Client: The target is the phosphopantetheine attachment protein from Paenibacillus elgii: MLEERKDIRDSVLQILKEIISVDDAINRDDFLGEHGLDSIKAVSLIVSLEEHFDITFDDGELLFENFSSINNIQEMINKKFEDKSF

The starting binder is: SPERAALQAQAEETLVRLRKALRETTDPEQISELKFDIKLVKKMMVFLENGIPIDLDKVKKIQDAMEAAV

Co-folded model of the target and the binder:
Amino acid sequence: MLEERKDIRDSVLQILKEIISVDDAINRDDFLGEHGLDSIKAVSLIVSLEEHFDITFDDGELLFENFSSINNIQEMINKKFEDKSF
Amino acid sequence: SPERAALQAQAEETLVRLRKALRETTDPEQISELKFDIKLVKKMMVFLENGIPIDLDKVKKIQDAMEAAV
């Protein structure tokens, strides 16, 4: 199980609220495409995440499925923080 | 694909225009918006370059709008 940092989930949800129609009741495994996330909004999301968390996703990581749920997004961010730690 | 290649070429011009606007602007809000837009265009270029699925009509509309705004 991926370790969840308390500030990551809250920040991801706030960024998502600026891009698509979601509220606090959304489940972490819900498919964000059904909440209005499309390919262009995913690019906007990626840029916003990189700015907020001061990270850079590799080109190979830029796949819609990697950003299709809160869980997917948290896993991507956690991976970048683990890489920074070592 | 010819469509992807045309959009990649347009993106280079869009970046030139955005970077010029960034150099000429002193308004902090416009600076922030231009920096975000430059990153957005660069990220769309990555999708185009690597064949990652992206809505090409929307990419064109976004690039056209950015060019018109500056």

What does the site look like?

Consultant: It is mostly helical. The target presents hydrophobic I40, V43, I46, V47 and loop residue L62, bordered by S39, S44 and acidic D38, E50, E51 and D59. The binder meets it with helix 2, helix 3 and the loop between them. Every structure and binding effect here comes from computation, not from laboratory measurement.

Client: The first step is F47N, in binder helix 2. What happens?

Consultant: It is predicted to weaken binding greatly. The phenylalanine rests on target V43 and I46, and with asparagine the binder has no reliable modelled placement. A small polar amide is probably a poor cover for that hydrophobic surface.

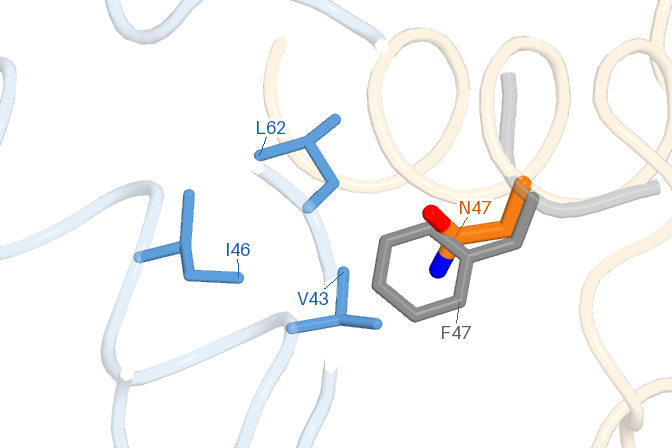
F47N, laid onto the earlier design's pose, near target V43, I46 and L62, with the old side chain gray, the new one orange and target residues blue. These views use one predicted model apiece and draw its polar contacts as dashes; some don't hold up in repeat predictions, and the text doesn't count them.

Client: What about D55I, in the binder's loop?

Consultant: Predicted binding is sharply reduced, again without a trustworthy pose. Binder D55 makes a backbone hydrogen bond to target S39. Isoleucine has the same backbone groups, so the cause may be indirect: aspartate often stabilizes turns and helix starts, and could be holding the loop in shape.

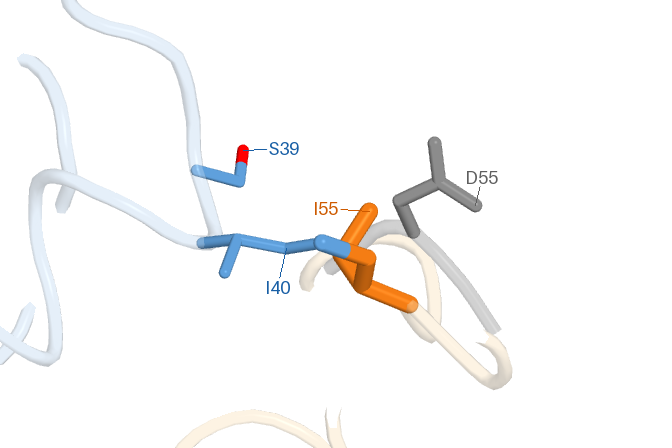
D55I beside target S39 and I40.

Client: And L40N, in helix 2?

Consultant: That is expected to reduce affinity severely. The leucine lies against target V43 and S44, while the asparagine variant cannot be placed with confidence. Burying an amide against valine may be costly. The starting design remains the running best.

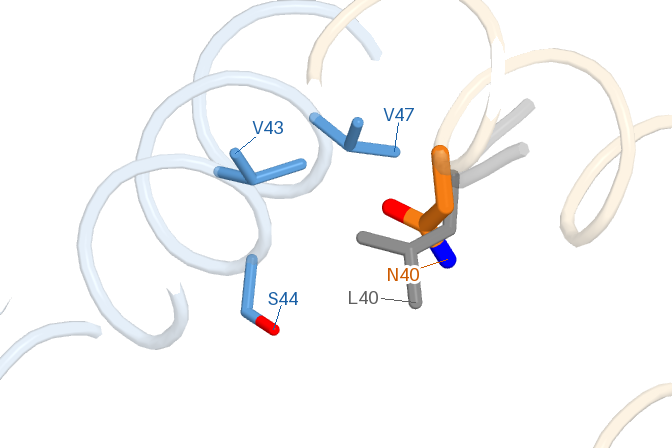
L40N with target V43, S44 and V47.

Client: How does M44L fare, in the same helix?

Consultant: It is predicted to strengthen binding. Methionine only grazes target I40 and V43, whereas leucine settles against V43, and its compact, branched shape plausibly fits better. Binder F36 also gains contact with target E51, although binder K39 loses its salt bridge to that glutamate and binder L40 leaves target S44. M44L is carried forward.

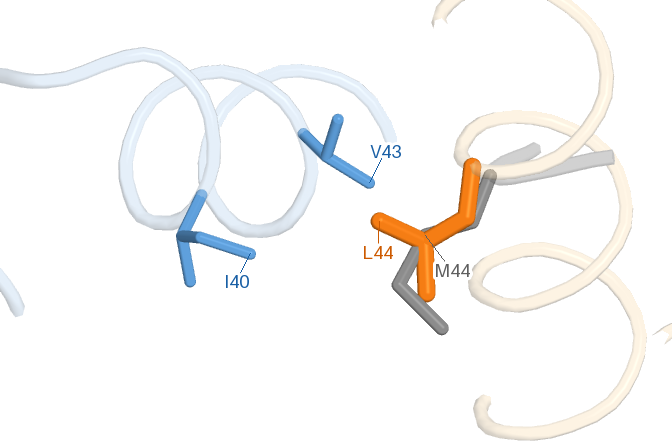
M44L next to target I40 and V43.

Client: What comes of F36H with K39L, both in helix 2?

Consultant: Predicted binding is essentially unchanged. Histidine keeps the phenylalanine's contacts with target V47 and E51 and adds a hydrogen bond to E51. Leucine touches V47, as lysine does, and also reaches E51. The extra contacts bring no apparent net benefit, and neither swap is kept.

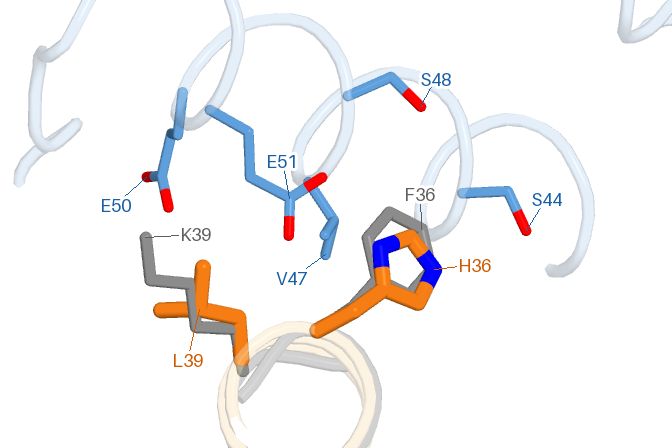
F36H and K39L with target S44, V47, S48, E50 and E51.

Client: And K39V together with I62V, in helix 3?

Consultant: The pair is computed to be strongly unfavorable. Binder position 39 still touches target V47, but the shorter V62 nearly loses hold of target I40, and binder F36 loses target E51. Thinner packing on I40 could be responsible, as could valine's low helix propensity; the two swaps cannot be separated.

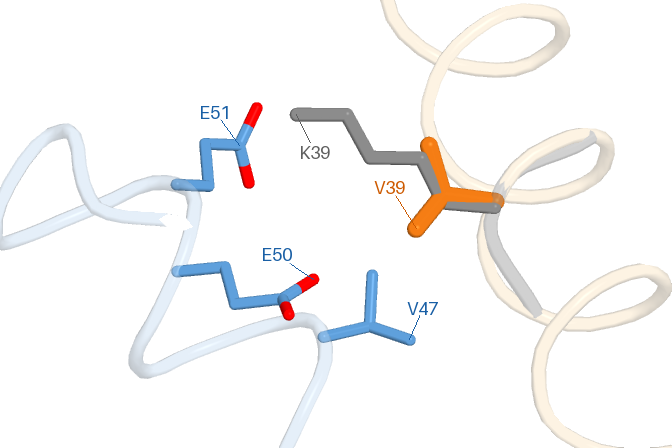
K39V near target V47, E50 and E51.

Client: What does N50K do in helix 2?

Consultant: It is expected to enhance affinity. The asparagine has no lasting contact with the target, while lysine hydrogen-bonds to the backbone of target D59. Its length probably lets it reach the carbonyl, and its positive charge suits this acidic stretch. N50K joins M44L in the running best.

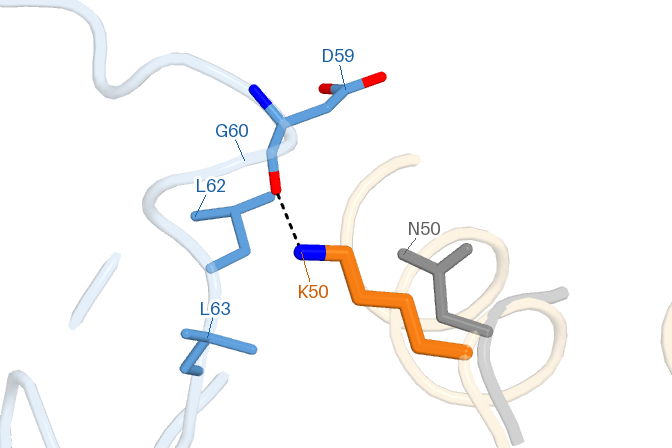
N50K with target D59, G60, L62 and L63.

Client: Suppose the new leucine is changed, with L44A?

Consultant: Predicted binding is heavily reduced. Alanine hardly reaches target V43, which leucine covers. Binder K43 also loses target L62, and binder I62 loses target I40, suggesting that the leucine supports the packing around it. Leucine stays.

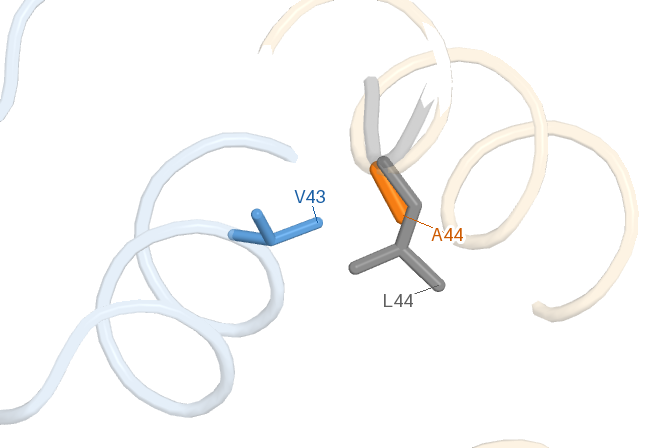
L44A beside target V43.

Client: And E67M, in helix 3?

Consultant: Predicted binding stays about level. Neither glutamate nor methionine makes steady contact with the target, so the added hydrophobic side chain has no evident partner. The swap is not kept.

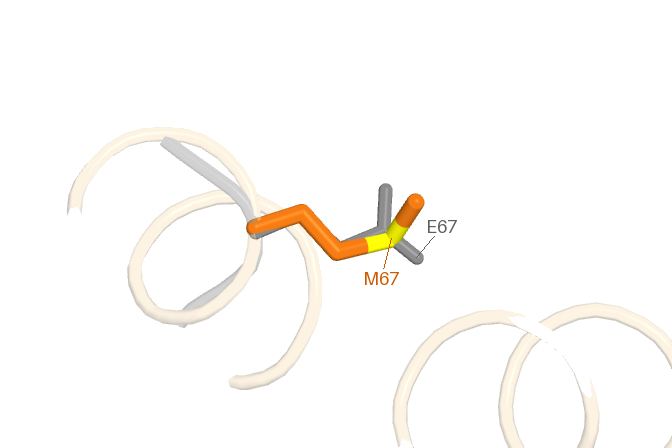
E67M, with no target residue close enough to be drawn.

Client: How about Q30E in helix 2 with K58H in helix 3?

Consultant: Together they are predicted to weaken binding substantially. Binder position 30 stays clear of the target, and histidine touches target I40 as lysine does. Elsewhere, binder V46 loses target D59 and L62, and binder F47 loses target S39. Binder K43 gains target V47 and binder K50 gains a salt bridge to target D59, apparently without compensating. Both swaps make the binder more negative against an acidic site, which may contribute, but neither is isolated or kept.

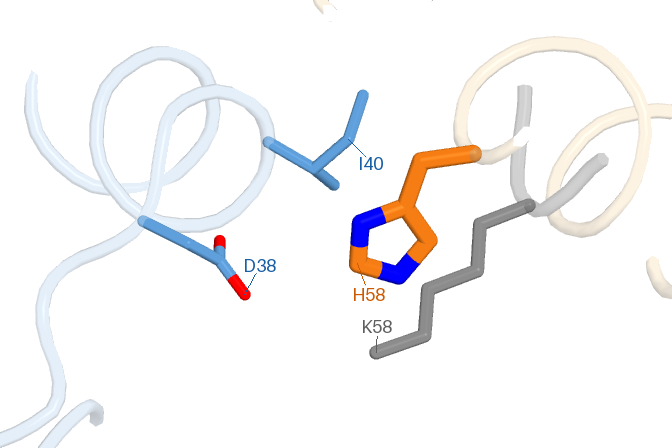
K58H near target D38 and I40.

Client: What about L40F in helix 2 with Q63Y in helix 3?

Consultant: This pair is computed to be favorable. Phenylalanine lies on target V43 and S44, as leucine does, and binder position 63 has no steady target contact before or after. Binder K43 shifts from target V43 onto V47 and E50, and binder K50 adds a hydrogen bond to the backbone of target L62. The benefit may come from this resettling, but cannot be assigned to either swap. Both enter the running best.

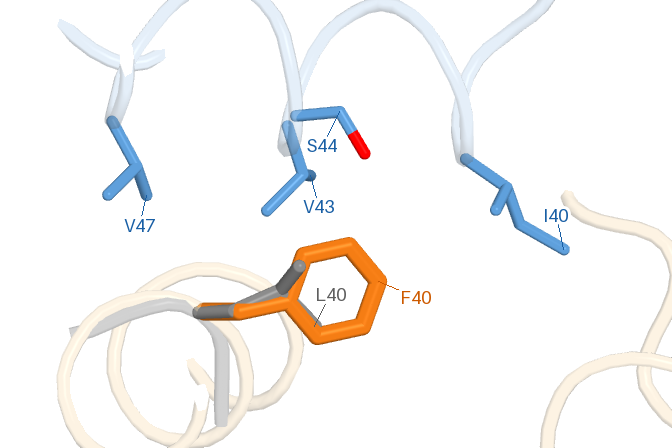
L40F with target I40, V43, S44 and V47.

Client: What is the effect of V46I, in helix 2?

Consultant: Predicted binding hardly moves. Isoleucine sits against target D59 and L62 just as valine does, so the extra carbon seems to fit without adding anything. Valine stays.

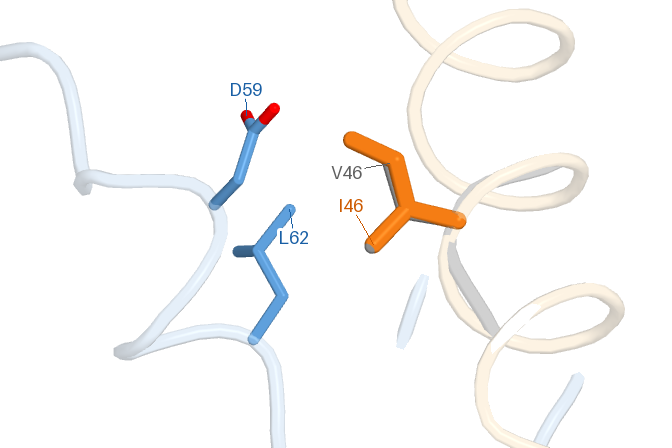
V46I beside target D59 and L62.

Client: And F47K combined with K50N?

Consultant: They are expected to reduce affinity drastically, and no dependable pose emerges. In the running best, binder F47 spans target S39, V43, I46 and L62. Binder K50 hydrogen-bonds to the backbone of target D59, G60 and L62 and leans on L63. Earlier designs have a defined pose with binder N50, so putting a charge on the hydrophobic patch is the likelier cause, though both swaps may contribute.

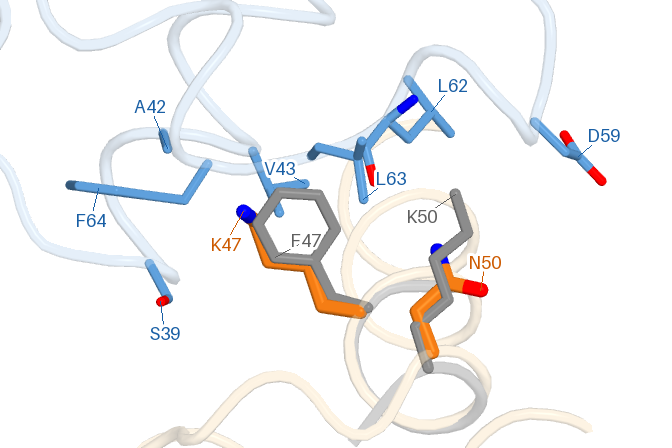
F47K and K50N, laid onto the earlier design's pose, with target S39, A42, V43, D59, L62, L63 and F64.

Client: What happens with F40T?

Consultant: Predicted binding is about the same. Threonine only brushes target V43 and V47, where phenylalanine covers V43 and S44. Binder K43 moves back to target V43 from V47 and E50, binder K39 gains packing on target E51, and binder K50 loses target L63. A large side chain therefore seems optional here. Threonine's methyl group may suit the surface better than asparagine's amide, though those swaps are made in different backgrounds. Phenylalanine stays.

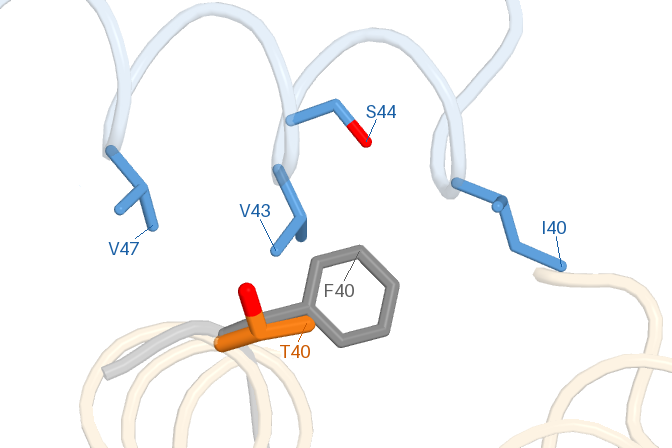
F40T with target I40, V43, S44 and V47.

Client: And K39R?

Consultant: There is no real change in predicted binding. In the running best, the lysine touches target V47 and again forms a salt bridge with E51. Arginine keeps V47 and pairs with target E50 instead, while binder K43 loses its packing on both V47 and E50. It looks like an even trade, and lysine is retained.

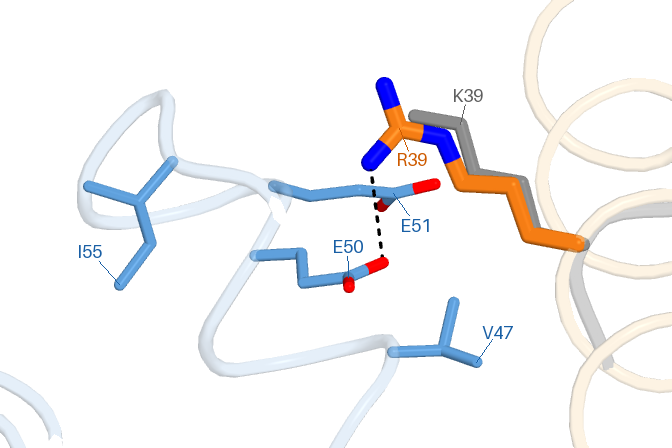
K39R near target V47, E50, E51 and I55.

Client: How does F36L do?

Consultant: It is computed to be roughly neutral. Phenylalanine rests on target V47, whereas leucine rests on target E51. Together with the histidine variant, this suggests a tolerant position at the rim of the interface. The running best is unchanged.

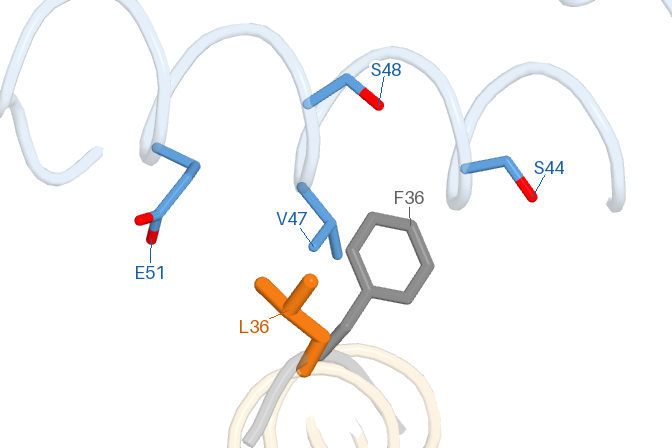
F36L with target S44, V47, S48 and E51.

Client: What about L44F with K58Q?

Consultant: Predicted binding is reduced. Phenylalanine touches target I40 as well as leucine's partner V43, and glutamine keeps lysine's contact with I40. Binder K43 gains target V43 but loses its packing on E50, and binder K50 loses its hydrogen bond to the backbone of target L62. The bulkier ring may nudge helix 2, or the lost positive charge may matter; the pair leaves this open. Neither swap is kept.

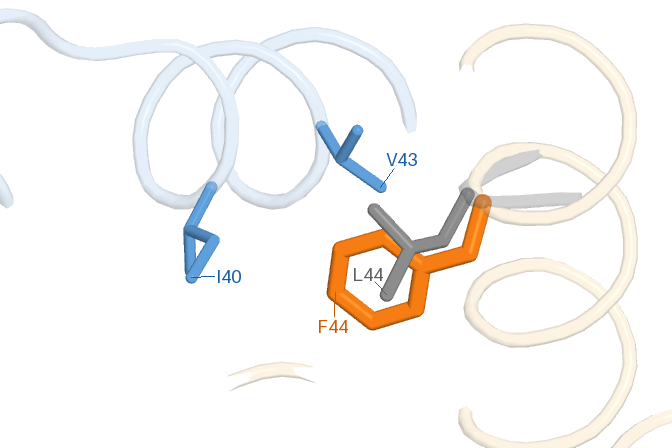
L44F beside target I40 and V43.

Client: Which design comes out best overall?

Consultant: The one carrying L40F, M44L, N50K and Q63Y. Its modelled interface is confident, and it is predicted to bind far more strongly than the start: SPERAALQAQAEETLVRLRKALRETTDPEQISELKFDIKFVKKLMVFLEKGIPIDLDKVKKIYDAMEAAV

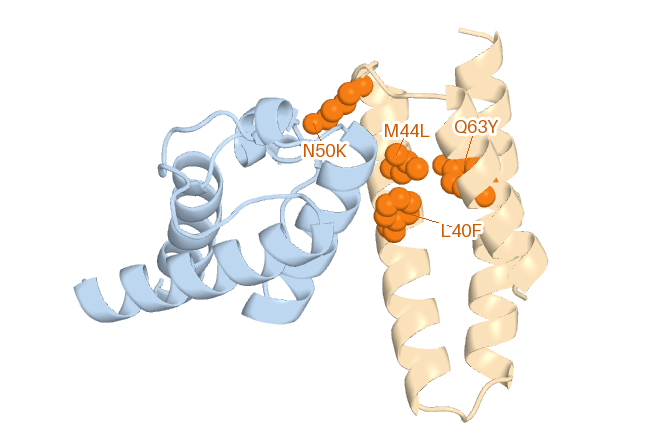
The whole final complex, with the target pale blue, the binder pale orange and side chains that differ from the start as orange spheres.

Client: So what does this target want from a binder?

Consultant: The predictions favor hydrophobic cover over target V43, I46 and L62, supplied by phenylalanine at binder 47 and a medium-sized leucine at 44, with valine or isoleucine alongside at 46. Binder I54, K58, V59 and I62 gather around target I40. At the acidic borders, long positive side chains are favored: binder K50 reaches the target backbone around D59 to L62, and binder K43 pairs with target E50, though that lysine is never varied. Aspartate is preferred to isoleucine at binder 55, perhaps for loop shape.

Binder 36 and 39 appear more forgiving, 40 accepts leucine, phenylalanine or threonine, and methionine at 67 offers no predicted gain. The predictions argue against polar or charged residues at binder 47, asparagine at 40 and alanine at 44. Shortening binder I62 or removing the charge at 58 also calls for caution, although that evidence comes only from paired swaps.